# Mutating a nanobody against a bacterial Clp R domain-containing protein

The nanobody (VHH) covered a largely nonpolar surface of a bacterial Clp R domain-containing protein, formed by helices and neighbouring glycine-rich loops. None of these binders was made or assayed, so every structure and outcome here is a prediction.

Target: MTGPEPLRLTEILTTSSAVANYLGQPEVTAGHMLSAIAILRGEMTMESLGRPVSPLVSRIQGGGGAEPRVRELAQRWFARLGGDVGAALDDVQLASFLEELYGLTSET

Starting nanobody: QVQLQESGGGVVGPGGSLRLACAFSGRTSSILVLAWFRQTPGEERDFVAAIDPVFGLISYGDFVEGRFTITRDNAKNTVNLQMNFLKPEDTADYYCAARVDDGEEYGIDYWGQGTQVTVSS

Numbering is sequential along each chain, with no antibody scheme. The nanobody's CDR2 lay across target L13 and the helix bearing R71, Q75 and F78, while CDR1, CDR3 and the framework covered the edges. Below, mutated residues belong to the binder and their contacts to the target. Each round was compared with the parent, the best design up to then.

## Round 1: V33A, F55Y, S59N

V33 had touched F78 and V85, and F55 had nestled among L13, V28, M33 and A66. S59 had rested on F78 and hydrogen-bonded to the A79 backbone. The variant scored far below the parent and had no reliable pose. Trimming valine and adding a hydroxyl among nonpolar residues may both have been costly.

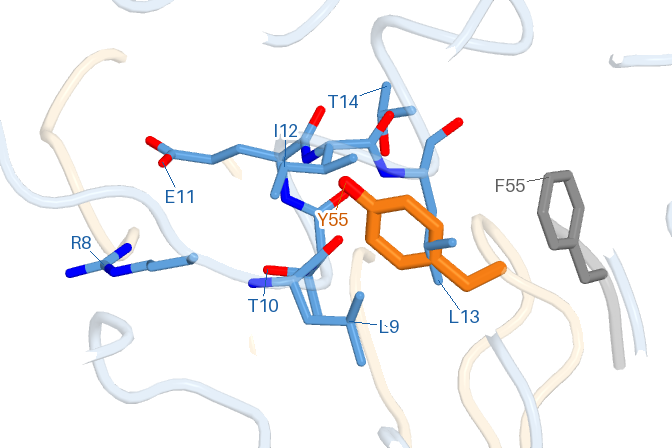
F55Y overlaid on the parent's pose, with the old side chain gray, the new one orange and target residues R8 to T14 blue. The close-ups each come from a single predicted structure, whose polar contacts are dashed; only those that persist from model to model count as bonds in the text.

## Round 2: D52H, L57M

D52 had leaned on F78, and L57 had contacted L13, R71, A74, Q75 and F78. The calculation disfavored the pair, and the pose was uncertain. Histidine may have crowded F78, or flexible methionine may have fitted less snugly than leucine.

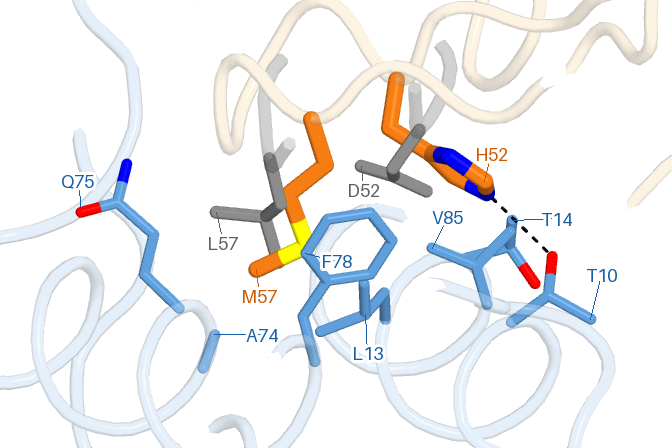
L57M and D52H with target L13, A74, Q75 and F78.

## Round 3: L32Y, L57W, E105L

L32 had touched T10, L57 had bridged L13 and the F78 helix, and E105 had sat near E5, with a backbone hydrogen bond to R8. The variant underperformed badly in silico. No dependable pose emerged, possibly because the new rings were too bulky.

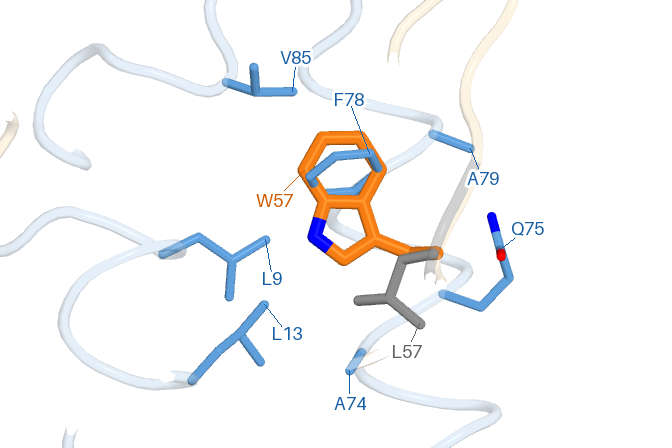
L57W overlaid on the parent's pose, with target L13, A74, Q75 and F78.

## Round 4: F55W, I58Y, Y106E

F55 had occupied the pocket of L13, V28, M33 and A66, I58 had made a backbone hydrogen bond to Q75, and Y106 had grazed R8. This variant was predicted to bind more tightly and became the parent.

W55 added contacts with V70 and A74 and a hydrogen bond to S17. Y58 kept the backbone bond and also lay against Q75, E106 still only grazed R8, and binder L57 lost touch with R71. The gain could not be assigned to any one mutation.

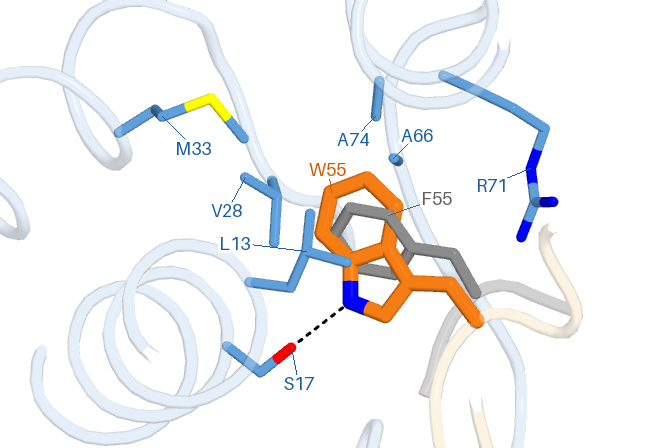
F55W with target L13, S17, V28, M33 and A74.

## Round 5: L32I, V33Q, A50T

L32 had brushed T10, V33 had touched V85, and A50 had sat against F78. The calculation strongly disfavored the variant, which could not be placed reliably. Larger, more polar side chains probably suited F78 and V85 poorly.

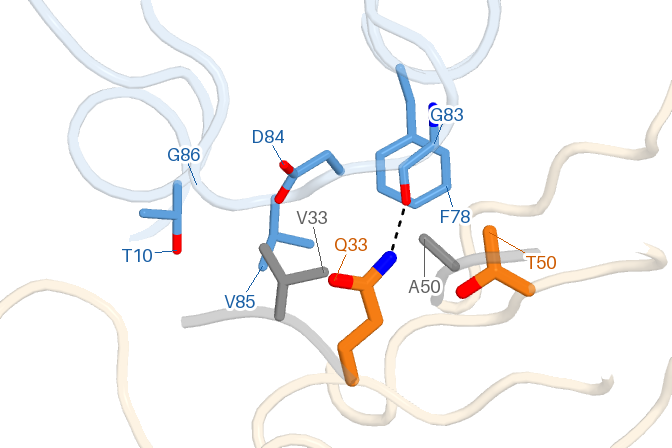
V33Q and A50T with target T10, F78 and V85.

## Round 6: W55L, L57Y, S59G

W55 had filled the L13 pocket, L57 had covered L13, A74, Q75 and F78, and S59 had met F78 and A79. Much weaker binding was predicted, with no settled pose. Tyrosine may have overfilled the leucine site, while glycine removed serine's hydroxyl.

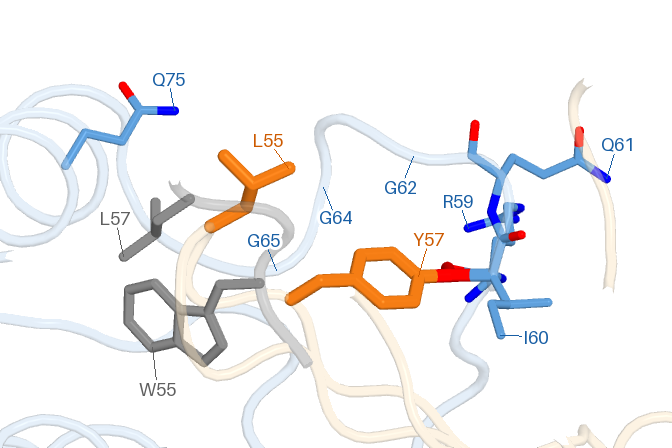
W55L and L57Y with target R59 to G62, G64, G65 and Q75.

## Round 7: Y58D

Y58 had lain against Q75 and hydrogen-bonded to it through the backbone. The single mutant scored above the parent and replaced it. D58 kept the backbone bond and gave up the packing, suggesting that the ring was dispensable. A small polar group may suit the glutamine's surroundings, although no new contact explained the gain.

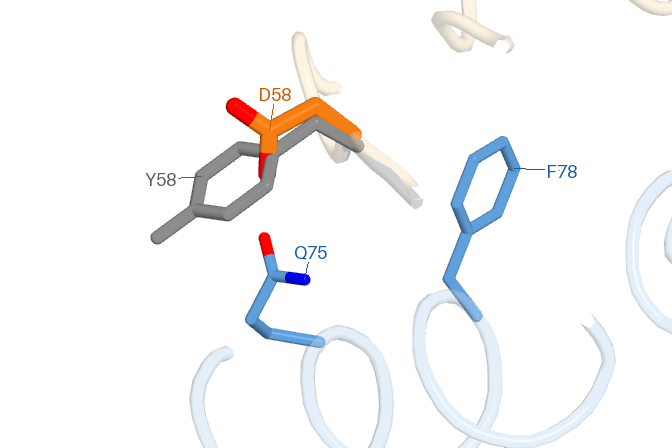
Y58D with target Q75 and F78.

## Round 8: A50S, W55I, G107S

A50 had touched F78, W55 had spanned the pocket from L13 to A74, and G107 had made no lasting contact. The variant fell far below the parent's score and lacked a trustworthy pose. Isoleucine, which branches next to the backbone, may have fitted the pocket poorly.

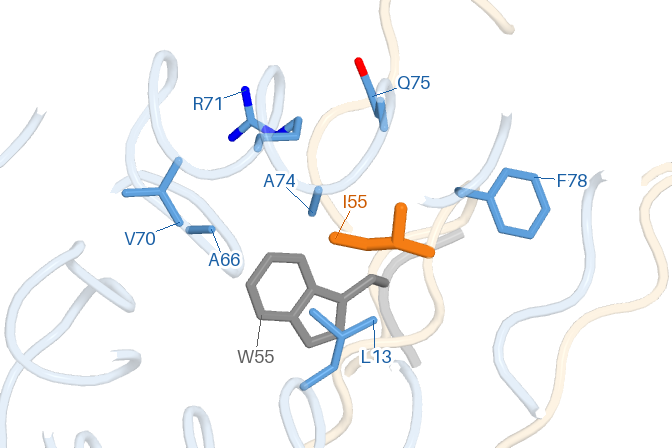
W55I with target L13, A66, V70, R71 and A74.

## Round 9: I51L, L57P, S59Y

I51 had skimmed F78, L57 had lain between L13 and the F78 helix, and S59 had bonded to the A79 backbone. Predicted binding was far weaker, and the pose was unresolved. Proline could have distorted CDR2, and tyrosine was probably too large for serine's place.

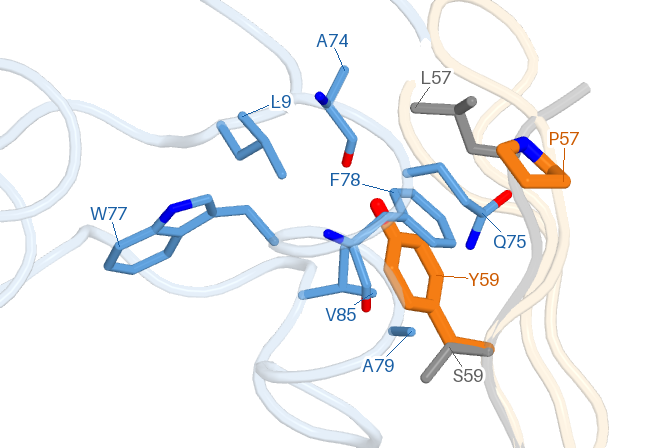
S59Y and L57P overlaid on the parent's pose, with target A74, Q75, F78 and A79.

## Round 10: I51L, L57R

I51 had been marginal to F78, whereas L57 had pressed against it and L13. The pair was heavily disfavored by the calculation and gave no credible pose. A charge on this nonpolar patch was the likelier cause, though I51L was not tested alone.

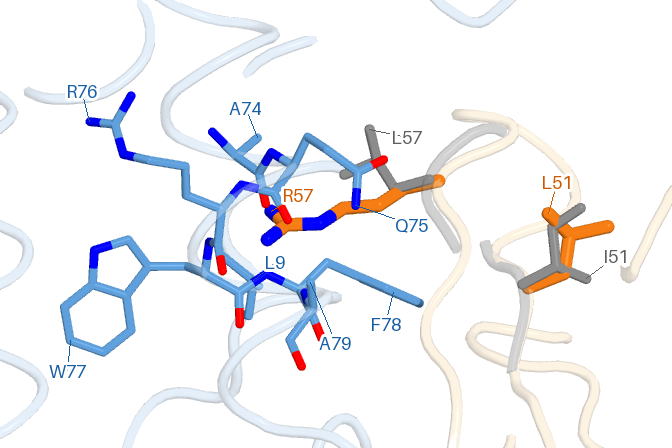
L57R and I51L overlaid on the parent's pose, with target A74 to A79.

## Round 11: I51N, D52I

I51 had lightly touched F78, and D52 had rested on it. In silico, the variant greatly underperformed the parent. Its pose was uncertain, and exchanging polar and nonpolar character at adjacent positions may have unsettled CDR2.

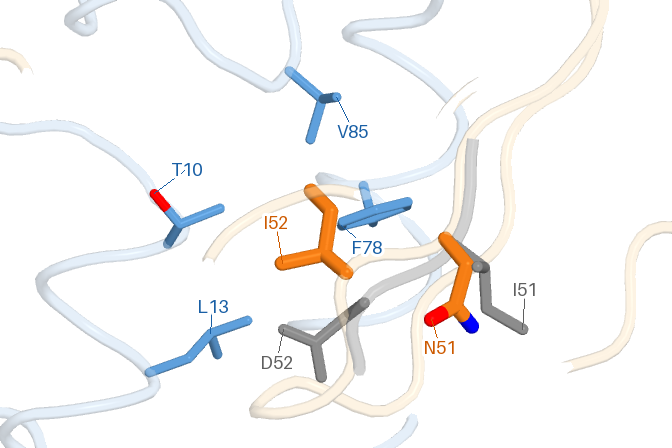
D52I and I51N overlaid on the parent's pose, with target L13, F78 and V85.

## Round 12: L32Y, W55I, E106Q

L32 had contacted R8 and T10, W55 had sat in the L13 pocket, and E106 had no stable partner. The variant scored far lower, without a reliable pose. L32Y and W55I had each appeared in an earlier losing variant, making both suspects.

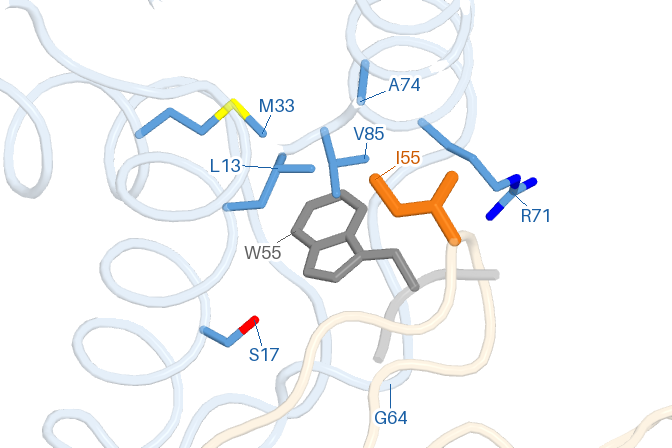
W55I with target L13, S17, M33, R71 and A74.

## Round 13: L32F, D58Y, S59D

L32 had touched R8 and T10, D58 had bonded to Q75 through its backbone, and S59 had met F78 and A79. The variant was predicted to bind far more weakly, and no firm pose resulted. Besides undoing round 7, it introduced aspartate, which ordinarily cannot donate a hydrogen bond to a backbone carbonyl as serine can.

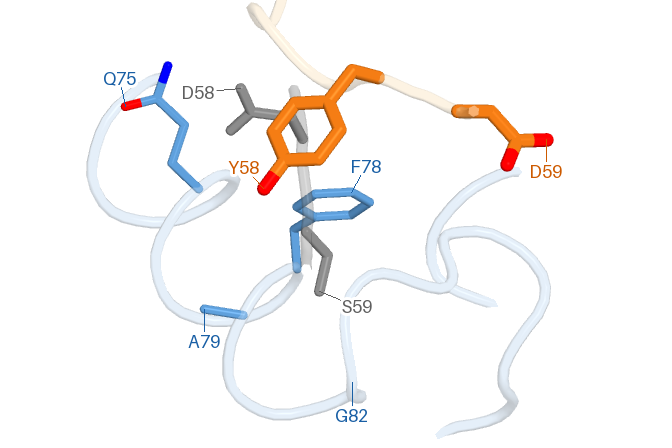
D58Y and S59D with target Q75, F78, A79 and G82.

## Round 14: D52L, W55Y, S59N

D52 and S59 had both touched F78, and W55 had reached through its pocket to S17. The calculation disfavored this set by a wide margin and left its placement uncertain. It shared Y55 and N59 with round 1, so either may have been a poor fit.

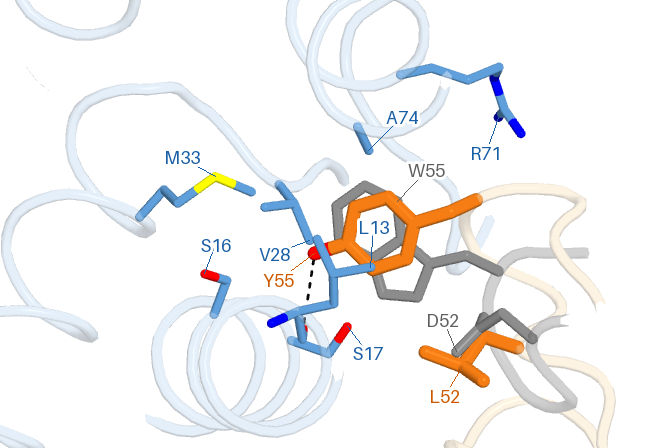
W55Y and D52L with target L13, S17, V28 and M33.

## Round 15: P53T, W55F

P53 had made no persistent contact, while W55 had filled the L13 pocket and hydrogen-bonded to S17. The variant far outperformed the parent in silico, and both mutations were carried forward.

F55 touched L13, V28, M33, G65 and A66 and kept the backbone bond to R71, while T53 made no steady contact. Binder V33 gained contact with F78, V54 with L13, and G56 formed a backbone hydrogen bond to R71. Losing the rigid proline, shrinking the ring, or both may have let CDR2 settle closer. Tryptophan's extra contacts were apparently not essential.

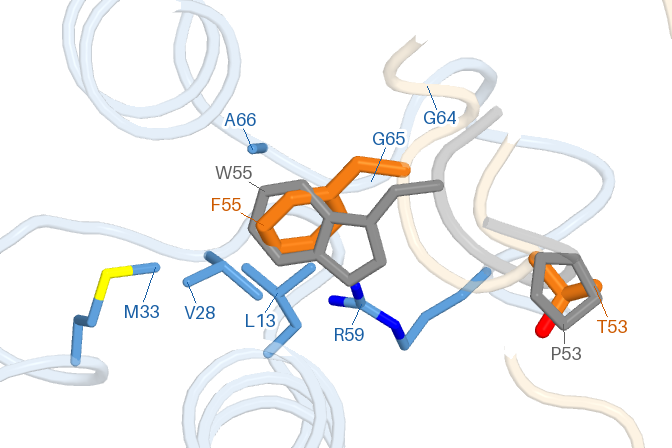
W55F and P53T with target L13, V28, M33, G65 and A66.

## Round 16: D52P, F55Y, D58N

D52 had touched F78, F55 had occupied the pocket, and D58 had hydrogen-bonded to Q75 through both backbone and side chain. The variant scored far below the parent, with no dependable pose. Proline may have bent the loop, or the tyrosine hydroxyl may have lacked a partner.

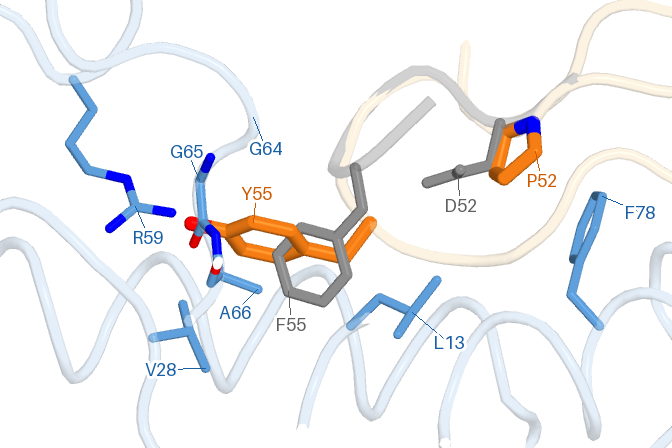
F55Y and D52P overlaid on the parent's pose, with target L13, V28, A66 and F78.

## Round 17: D52N, L57P

D52 had rested on F78, and L57 had contacted L13, R71, A74, Q75 and F78. Predicted binding weakened sharply, and the pose was unreliable. Asparagine preserved aspartate's shape, so proline seemed the likelier cause, although the lost charge could also have mattered.

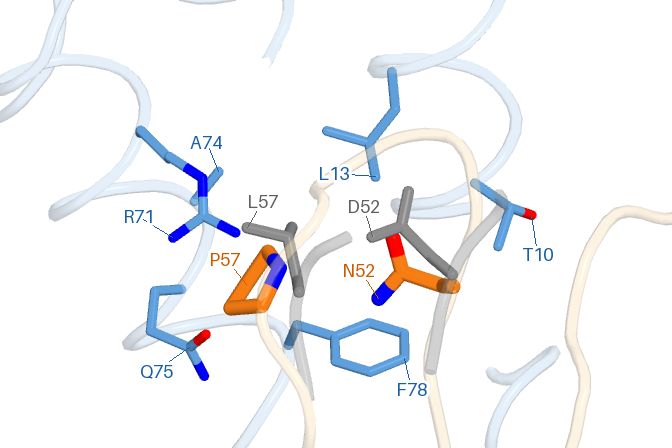
L57P and D52N overlaid on the parent's pose, with target L13, R71, Q75 and F78.

## Round 18: F55L, D58T, I108L

F55 had filled the pocket, D58 had hydrogen-bonded to Q75, and I108 had grazed V85. The variant scored about level with the parent, which was retained.

L55 kept L13, G65, A66 and the R71 bond but lost V28 and M33. T58 kept only the backbone bond to Q75. L108 settled on V85 as binder R99 left it, and S59 gained a hydrogen bond to the G82 backbone. Gains and losses may have cancelled.

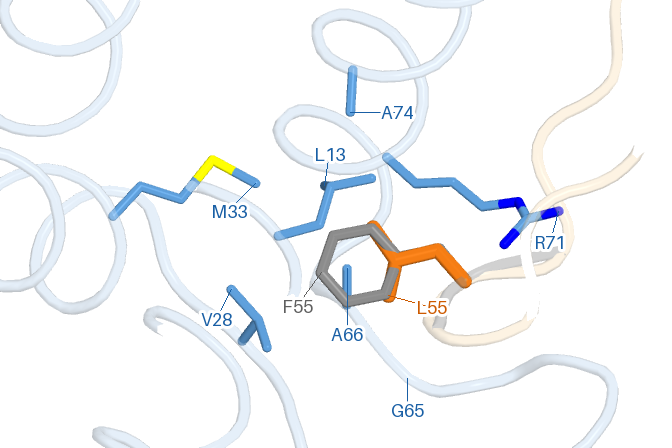
F55L with target L13, V28, M33, G65 and A66.

## The resulting design

The round 15 variant was the best overall and scored far above the start, with a confidently modelled interface. It differed from the start by P53T, I58D and Y106E.

Final nanobody: QVQLQESGGGVVGPGGSLRLACAFSGRTSSILVLAWFRQTPGEERDFVAAIDTVFGLDSYGDFVEGRFTITRDNAKNTVNLQMNFLKPEDTADYYCAARVDDGEEEGIDYWGQGTQVTVSS

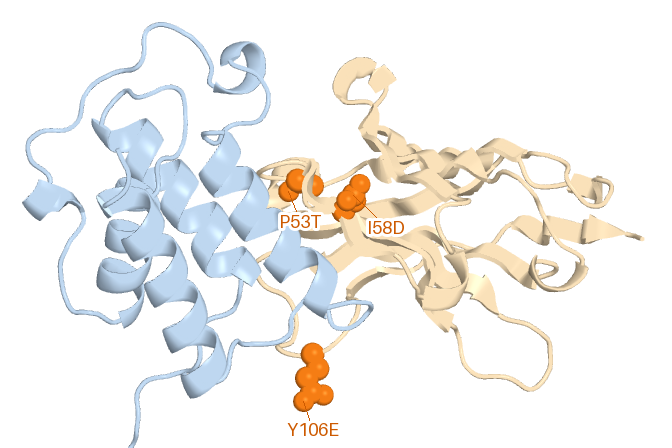
The final complex, with the target pale blue, the binder pale orange and side chains that differ from the start as orange spheres.

## What the predictions favor on this target

CDR2 carried the modelled interface. The predictions favored a nonpolar side chain at binder position 55 for the target's L13 pocket: phenylalanine in the best design, with tryptophan and leucine workable in some combinations. They favored leucine at 57, between L13 and F78, and the compact binder residues V33, A50, D52 and S59 around F78. Aspartate was preferred to tyrosine at 58, beside Q75, and threonine at 53 accompanied the largest gain.

Backbone hydrogen bonds from binder positions 55, 56 and 58 held target R71 and Q75, and S59 bonded to the A79 backbone. At the edges, binder F47 and R99 covered the target's G82 to G86 loop, and E105 formed a salt bridge with target R8.

The predictions argued against replacing binder D52, L57 or S59, against tyrosine or isoleucine at 55, and against aromatic residues at 32. Those mutations always came with others, so their individual costs remained uncertain.